The target is an N-acetyltransferase from Actinomycetes.

Target sequence: MTNASDSSSGGFEYRGGSGNPDGVGSLTRHQAVLIDEVIADGHAPTLSFFVRNDDKTRIYEAIAGDTVIAGLTYNFASDNRLVLVATAVFPAYRKQGIASELIRRVLNEVRTQGKTVSIMCPIVWAFIERNPEYADLVDPKHPGMPRGAHRS

Starting minibinder: NKAYLLKQYAGIFRIYAKRAPSEKAEKKIRKEFVKKIDKFLKEYMPKLSKETREKFIEKLKNAKDFDEFIKIIEEIAKQ

The predicted pose of the binder on its target:
């Protein structure tokens, strides 16, 4: 269950600055935090988890014990190409390398399946910039979101 | 650019909604996401009439499942 209010300290939403409106800024600030974590990440995650692909809901879930702690949503573009849409890490589990490791495991699975990706998620682009050995998975005809757009 | 943000927003909602422990919790989460979408539309899609925006918001509140929710988001993104 997420925190329910705009002023909440937890959850996927960021509070706006004091006195400022916080529409899409809340979302982009959430993503910026995860981008910064992925760019700075040099270590294995501090919390053990496994990854489950729920293709009914099209989410790769990170699960620690019996708790979902993060997810990466996708859509099918074709039999051989996934569109990676969004990444979220629940607030209690941020700053622990979970986004990077989730993304790594998803991209490793995509490679094992002989598939390619289109990237809509800016956090995945940040991961690939830090880990360029995964760049060959990106479909050059359909890369998705323009490279670099996630850094603005 | 607004199309990418709306789709990312829907993707994040899917993650939170799936984790919800009950239908009541899912509906609460949906209500919060729809409020943020409404704010986004007012700010970044001002050419939408109030009537059109409110129709989309009502569709999102009443979407039967996530696939319908996403189809509505994609329709909004084409505006």
């Amino acid at each position: 269950m997420t925190n329910a209010s705009d002023s909440s300290s937890g959850g996927f939403e960021y509070r706006g600055g004091s006195g400022n409106p916080d529409g899409v800024g809340s979302l982009t600030r959430h993503q910026a935090v995860l981008i910064d974590e992925v760019i700075a990440d040099g270590h294995a995650p501090t919390l053990s988890f496994f990854v489950r692909n729920d293709d009914k809901t099209r989410i790769y879930e990170a699960i620690a014990g019996d708790t979902v702690i993060a997810g990466l949503t996708y859509n099918f573009a074709s039999d051989n190409r996934l569109v990676l849409v969004a990444t979220a890490v629940f607030p209690a589990y941020r700053k622990q390398g979970i986004a990077s490791e989730l993304i790594r495991r998803v991209l490793n699975e995509v490679r094992t399946q002989g598939k390619t990706v289109s990237i809509m998620c800016p956090i995945v682009w940040a991961f690939i910039e830090r880990n360029p050995e995964y760049a060959d998975l990106v479909d050059p005809k359909h890369p998705g979101m323009p490279r670099g757009a996630h850094r603005s | 650019n607004k199309a990418y943000l709306l789709k990312q927003y829907a993707g994040i909602f899917r993650i939170y909604a799936k984790r919800a422990p009950s239908e009541k919790a899912e509906k609460k989460i949906r209500k919060e996401f729809v409020k943020k979408i409404d704010k986004f539309l007012k700010e970044y899609m001002p050419k939408l009439s109030k009537e059109t925006r409110e129709k989309f918001i009502e569709k999102l509140k009443n979407a039967k499942d996530f696939d319908e929710f996403i189809k509505i988001i994609e329709e909004i993104a084409k505006q």

Every structure and binding effect described here is a computational prediction, not a measurement.

The first candidate changes the binder's tyrosine 16 to glycine and glutamate 32 to lysine, and binding is predicted to worsen. Tyr16, on helix 1, rests against the target's Phe12 and Phe90 and hydrogen-bonds to the backbone of Phe12. Glycine only grazes Phe90 and tends to loosen helices, so it is the likelier cause. Position 32 has little contact to lose.

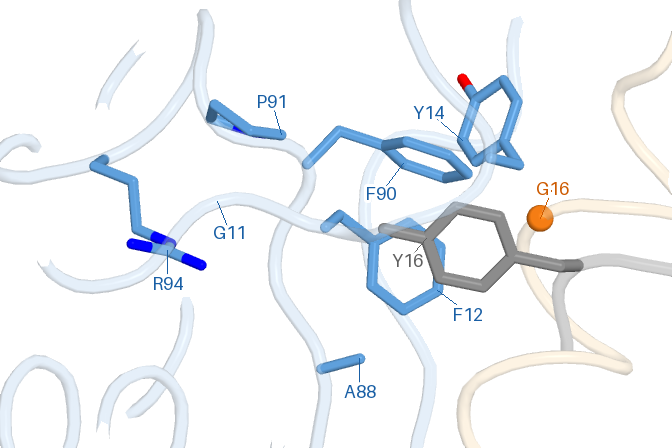
Tyrosine 16 to glycine near the target's Phe12 and Phe90, with the old side chain in gray, the new in orange and target residues in blue. These views use one predicted model apiece and draw its polar contacts as dashes; the discussion ignores those that don't recur across predictions.

With lysine 7 to arginine, glycine 11 to leucine, isoleucine 12 to tryptophan and glutamate 32 to arginine, the binder is expected to hold the target far more loosely. No reliable binding position emerges. Gly11 and Ile12 lie just off the target's strand around Ala86, where larger side chains may not fit.

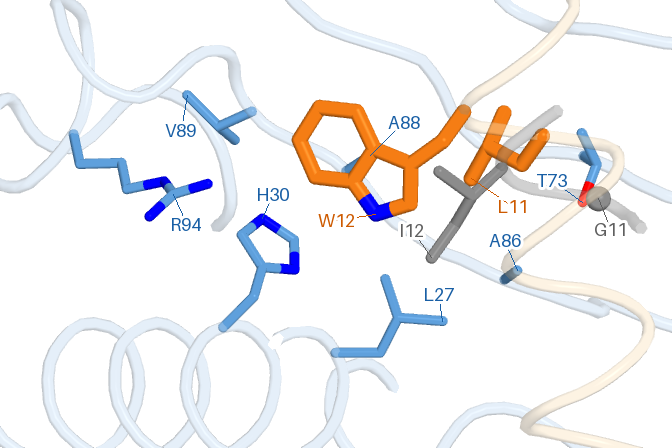
Isoleucine 12 to tryptophan and glycine 11 to leucine, near the target's Leu27, Thr73, Ala86 and Ala88.

By the model's reckoning, changing tyrosine 9 to glutamine, lysine 36 to glycine and phenylalanine 40 to leucine makes a stronger binder. Gln9 and Leu40 keep their predecessors' contacts with the target's Leu27 and Val24, while Gly36 brushes its Gly23 and Val24. The binder shifts, and its Tyr16 gains a hydrogen bond to the target's Arg94. Smaller side chains may let it settle better. This becomes the parent sequence.

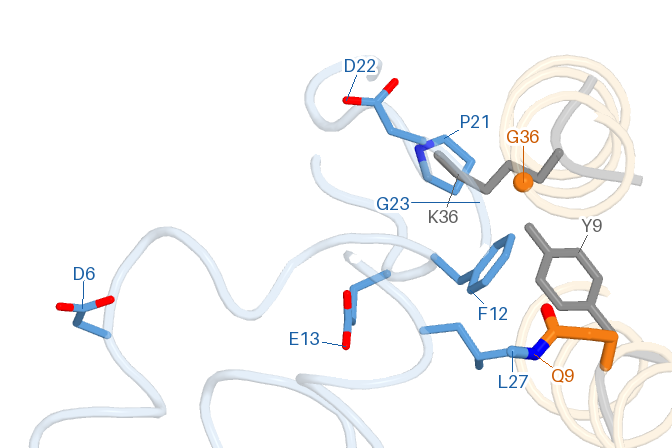
Lysine 36 to glycine and tyrosine 9 to glutamine, near the target's Gly23 and Leu27.

Predicted binding worsens with isoleucine 15 to phenylalanine, phenylalanine 33 to glutamate and lysine 39 to aspartate. The ring at position 15 reaches the target's Val68 and Ala70 but gives up Ile59. On helix 2, Glu33 trades nonpolar contact with the target's Phe12 for a hydrogen bond to its Tyr14, and Asp39 makes no lasting contact. The new contacts apparently fail to repay the lost ones.

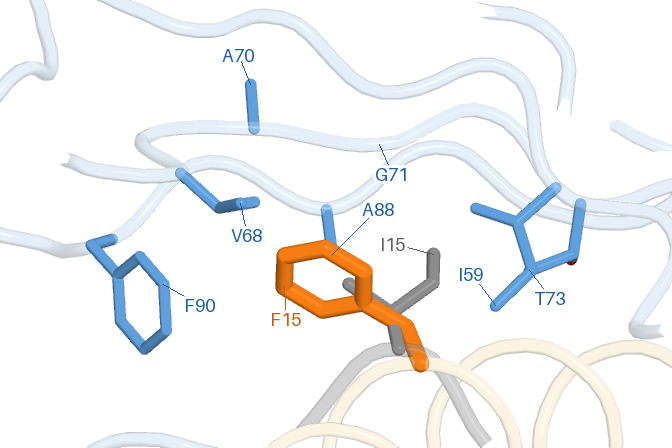
Isoleucine 15 to phenylalanine among the target's Ile59, Val68, Ala88 and Phe90.

Given lysine 7 to threonine, isoleucine 15 to valine, arginine 19 to tryptophan and phenylalanine 33 to tyrosine, the binder has a looser predicted grip than the parent sequence. Thr7 adds the target's Val85, but the shorter Val15 no longer reaches its Ile59, and Tyr33 leaves its Phe12. Trp19 hydrogen-bonds to the target's Glu61 while losing Phe90 and a backbone bond to Val68. Thinner nonpolar packing is a plausible cost.

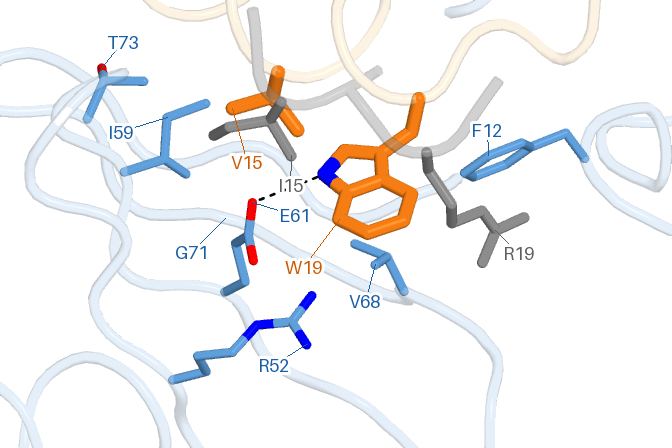
Isoleucine 15 to valine and arginine 19 to tryptophan, near the target's Ile59, Glu61 and Val68.

The model rates the candidate with tyrosine 16 to arginine, lysine 18 to glutamine, glutamate 32 to phenylalanine and leucine 40 to isoleucine a far weaker binder. It cannot be placed with confidence, so only the old contacts offer clues. Neutral glutamine cannot replace Lys18's salt bridges to the target's Asp54 and Glu61. Arg16 would bring a positive charge to the target's Phe12 and Phe90, close to its Arg94.

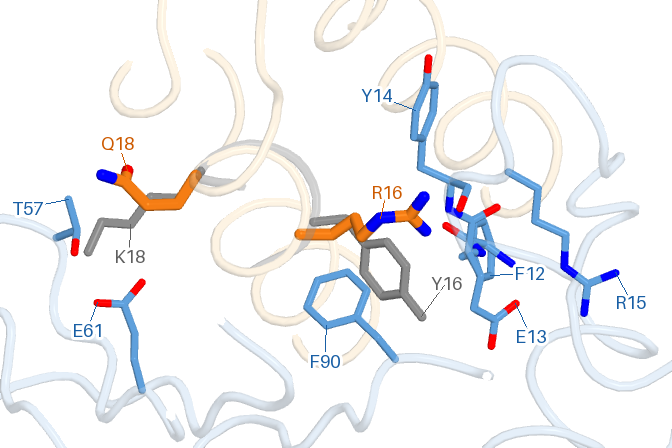
Tyrosine 16 to arginine and lysine 18 to glutamine, overlaid on the parent's pose near the target's Phe12, Glu61 and Phe90.

Binding with tyrosine 4 to isoleucine and glutamine 8 to arginine is predicted to worsen. Ile4 still lies against the target's Met120 and Met145. Arg8 keeps the hydrogen bond to the backbone of the target's Met120 and adds contact with Ala86 and Pro122. The binder moves and its Leu40 loses the target's Val24, but the contacts offer no clear explanation.

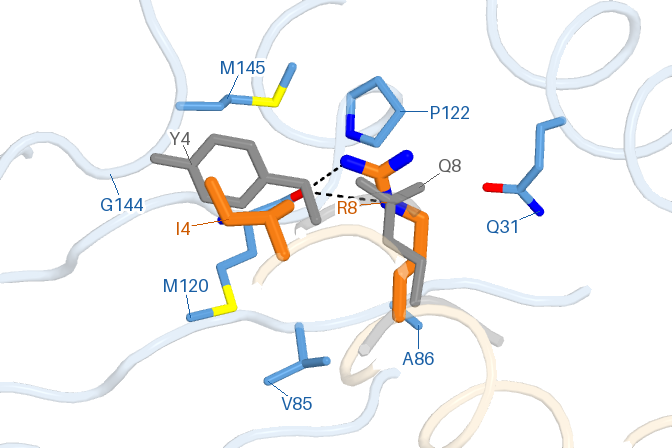
Glutamine 8 to arginine and tyrosine 4 to isoleucine, near the target's Met120, Pro122 and Met145.

With lysine 18 to arginine and phenylalanine 66 to asparagine, the binder is expected to attach more tightly. Arg18 keeps the salt bridge to the target's Asp54, gives up the one to Glu61 and is clear of the positively charged Arg52. As the binder shifts, its Gln8 hydrogen-bonds to the target's Gln31 and its Arg14 to the backbone of the target's Arg58. These bonds may explain the gain, although Asn66, on helix 4 with no stable target contact, could contribute indirectly. Both changes enter the parent sequence.

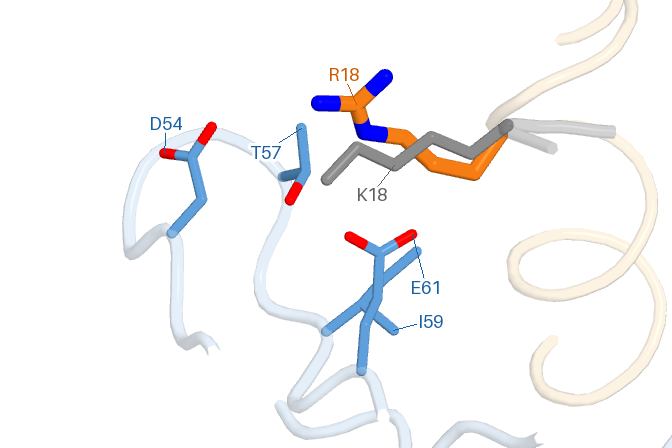
Lysine 18 to arginine beside the target's Asp54, Thr57, Ile59 and Glu61.

By the model's reckoning, isoleucine 12 to methionine, arginine 14 to serine, serine 22 to glutamate and isoleucine 29 to leucine make a weaker binder. Arg14 hydrogen-bonds to the target's backbone at Thr57, Arg58 and Tyr74, and the short serine loses those bonds. That probably outweighs Met12's new contact with the target's Leu27 and His30. Glu22 and Leu29 hardly engage the target.

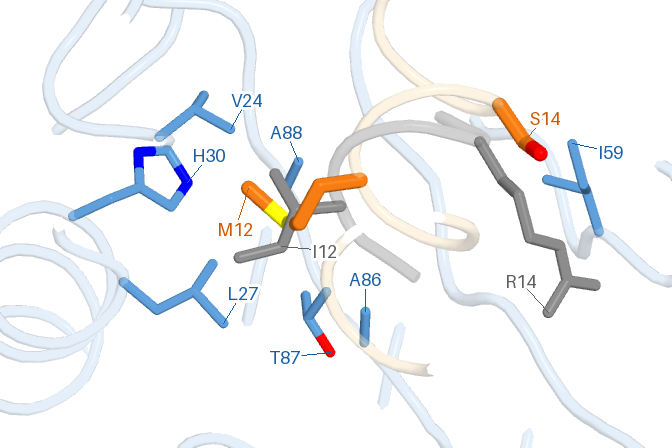
Isoleucine 12 to methionine and arginine 14 to serine, near the target's Leu27, His30 and Ile59.

Predicted binding worsens sharply with tyrosine 4 to phenylalanine, arginine 19 to glutamate, alanine 20 to proline and lysine 28 to glutamine. Arg19, in the loop after helix 1, forms a salt bridge with the target's Glu61 in the parent sequence. Glutamate puts a like charge there, a likely penalty. Phe4 also loses the target's Pro146, Pro20 makes no lasting contact, and Gln28 picks up the target's Phe12.

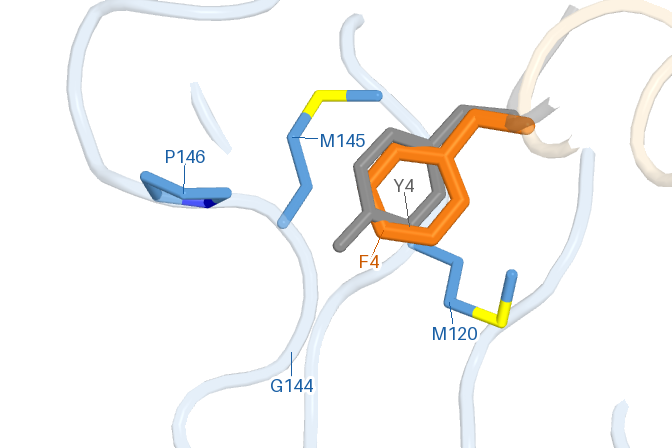
Tyrosine 4 to phenylalanine near the target's Met120, Met145 and Pro146.

Carrying lysine 7 to isoleucine, arginine 19 to lysine and glutamate 32 to aspartate, the binder is predicted to bind more loosely. Lys19 keeps the charge but leaves the target's Glu61 for its Phe12 and Phe90, suggesting that charge alone cannot stand in for arginine. Ile7 largely loses the target's Met120, while Asp32 meets its Tyr14.

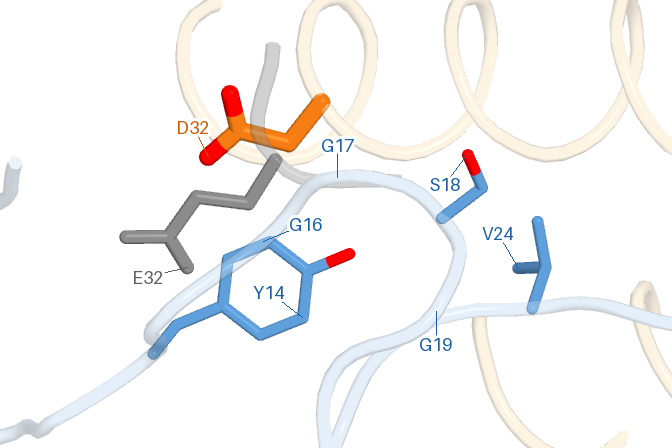
Glutamate 32 to aspartate near the target's Tyr14, Ser18 and Gly19.

The model scores the candidate with arginine 18 to tyrosine, lysine 24 to alanine, leucine 40 to glycine and tyrosine 44 to asparagine as a weaker binder. Tyr18 still covers the target's Thr57 and Ile59 but cannot form a salt bridge with Asp54. Gly40 gives up contact with the target's Leu27, and positions 24 and 44 contribute little before or after. The lost charge pair and lost packing could both matter.

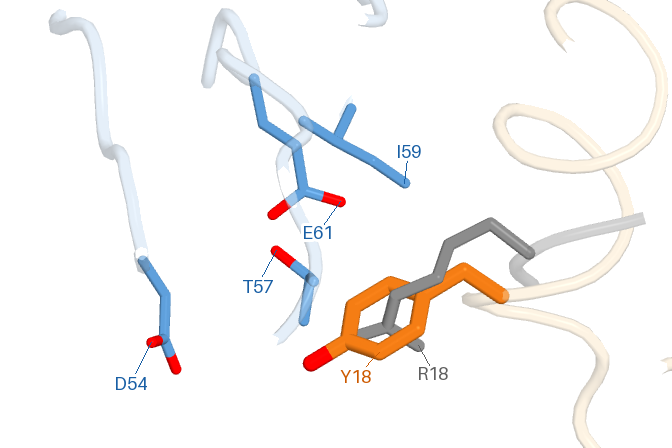
Arginine 18 to tyrosine beside the target's Asp54, Thr57 and Ile59.

Binding is expected to worsen greatly with tyrosine 4 to tryptophan, glutamine 8 to tyrosine, arginine 14 to tyrosine and glutamate 32 to methionine. Trp4 keeps only the target's Met145. Tyr8 loses the hydrogen bonds to the target's Gln31 and Met120, and the binder's new Tyr14 retains a backbone bond only to the target's Thr57. Met32 reaches the target's Phe12, but added packing seems a poor substitute for these polar anchors.

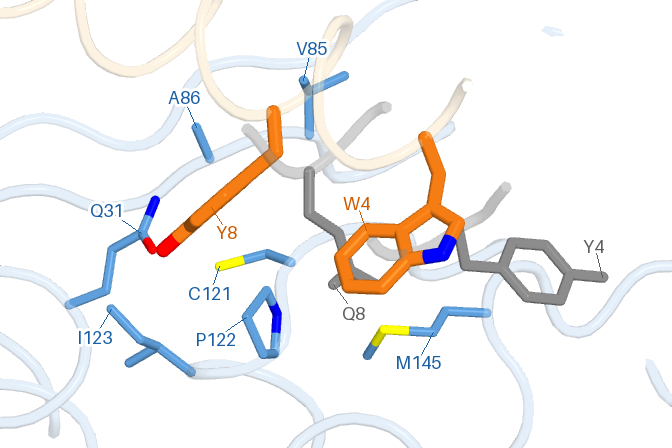
Glutamine 8 to tyrosine and tyrosine 4 to tryptophan, near the target's Gln31, Pro122 and Met145.

With glutamine 8 to phenylalanine, arginine 18 to lysine, arginine 19 to methionine and proline 21 to tryptophan, the predicted hold is far looser. Phe8 lies against the target's Val85 and Met120, but its side chain cannot hydrogen-bond. Met19 loses the salt bridge to the target's Glu61, although Lys18 pairs with both Asp54 and Glu61 there. Trp21 meets the target's Glu13. Losing Gln8's bonds is again a plausible cause.

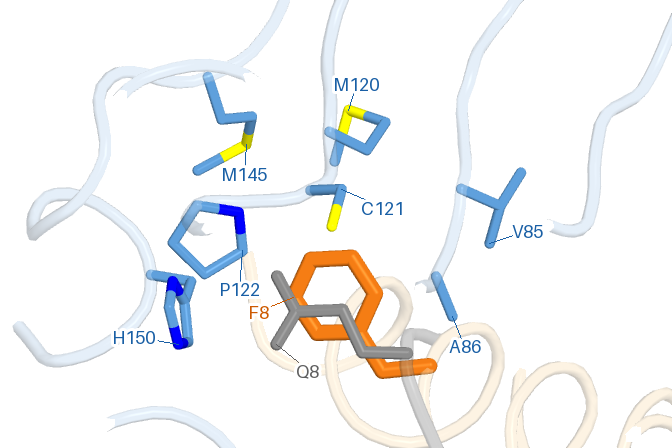
Glutamine 8 to phenylalanine near the target's Val85, Met120 and Pro122.

By the model's reckoning, asparagine 1 to serine, isoleucine 12 to threonine, tyrosine 16 to methionine and glutamate 32 to lysine make a stronger binder. Met16 loses the hydrogen bond to the target's Arg94 but nestles against its Phe12 and Phe90, and Thr12 also meets Phe12. The binder shifts, bringing its Leu5 to the target's Ser26 and its Gln9 into a hydrogen bond with the target's Tyr14. Ser1 and Lys32 make little or no contact, so positions 12 and 16 are the likelier contributors. All four changes pass into the parent sequence.

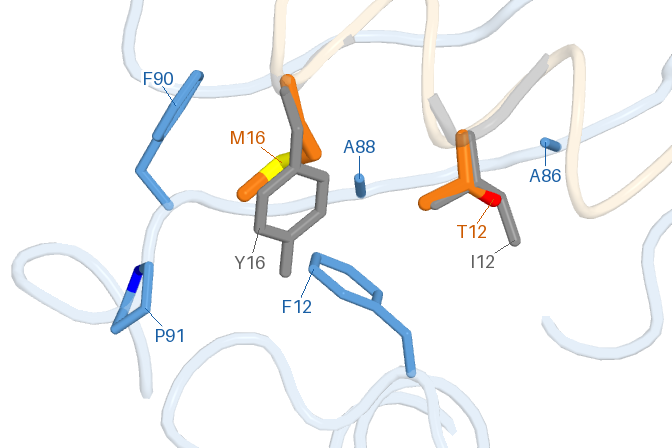
Tyrosine 16 to methionine and isoleucine 12 to threonine near the target's Phe12 and Phe90, with the earlier binder overlaid on the new pose.

Predicted binding worsens steeply with glutamine 8 to asparagine, arginine 14 to glutamine, isoleucine 15 to aspartate and lysine 32 to glutamine. The model finds no convincing placement. Ile15 sits on the target's Gly71, Leu72, Thr73, Thr87 and Ala88, where aspartate would probably bury an unpaired charge. The shorter side chains at 8 and 14 may also miss their hydrogen-bond partners.

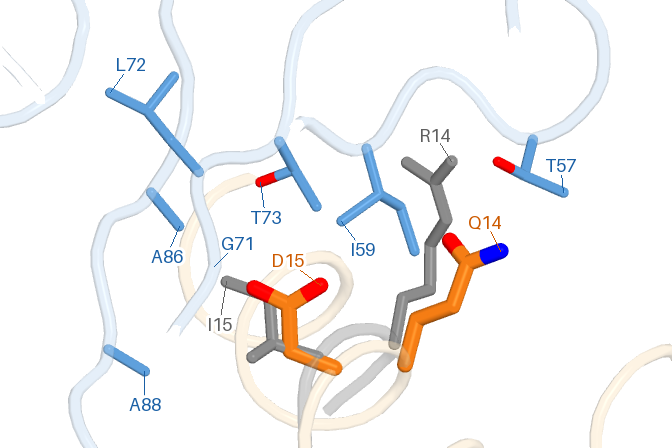
Isoleucine 15 to aspartate and arginine 14 to glutamine, overlaid on the parent's pose near the target's Thr57, Thr73 and Ala88.

The best design overall is the candidate that introduced Thr12 and Met16. It has a confidently modelled interface and is predicted to bind far better than the starting minibinder.

Final sequence: SKAYLLKQQAGTFRIMARRAPSEKAEKKIRKKFVKGIDKLLKEYMPKLSKETREKFIEKLKNAKDNDEFIKIIEEIAKQ

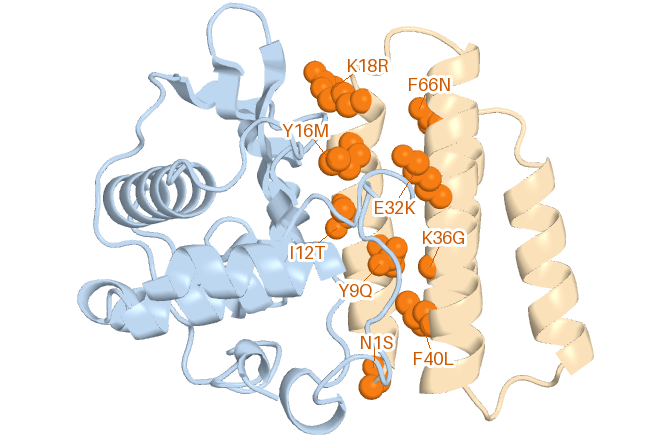
The final complex, with the target in pale blue, the binder in pale orange and side chains that differ from the start as orange spheres.

Every candidate combines changes, so preferences at single positions are inferences. The predictions favor an interface carried by helix 1 and the loop after it. They favor tyrosine at binder position 4 against the target's Met120 and Met145, and glutamine at 8 to hydrogen-bond with its Gln31 and Met120 backbone. Position 14 suits arginine, which reaches the target's backbone at Thr57, and position 15 suits isoleucine, lying on the strands around Gly71 and Ala88. A modest side chain such as threonine at 12 and a largely nonpolar one such as methionine at 16 fit against the target's Phe12. Arginines at 18 and 19 complement its Asp54 and Glu61. Helix 2 adds support, with Phe33 on the target's Phe12 and Leu40 and Tyr44 on its Tyr14.

The predictions disfavor bulky residues at binder positions 11 and 12, aromatic rings at 8, glycine or arginine at 16, neutral residues at 18 and 19, and negative charge at 15 or 19. They generally favor keeping the hydrogen bonds and salt bridges over trading them for extra packing.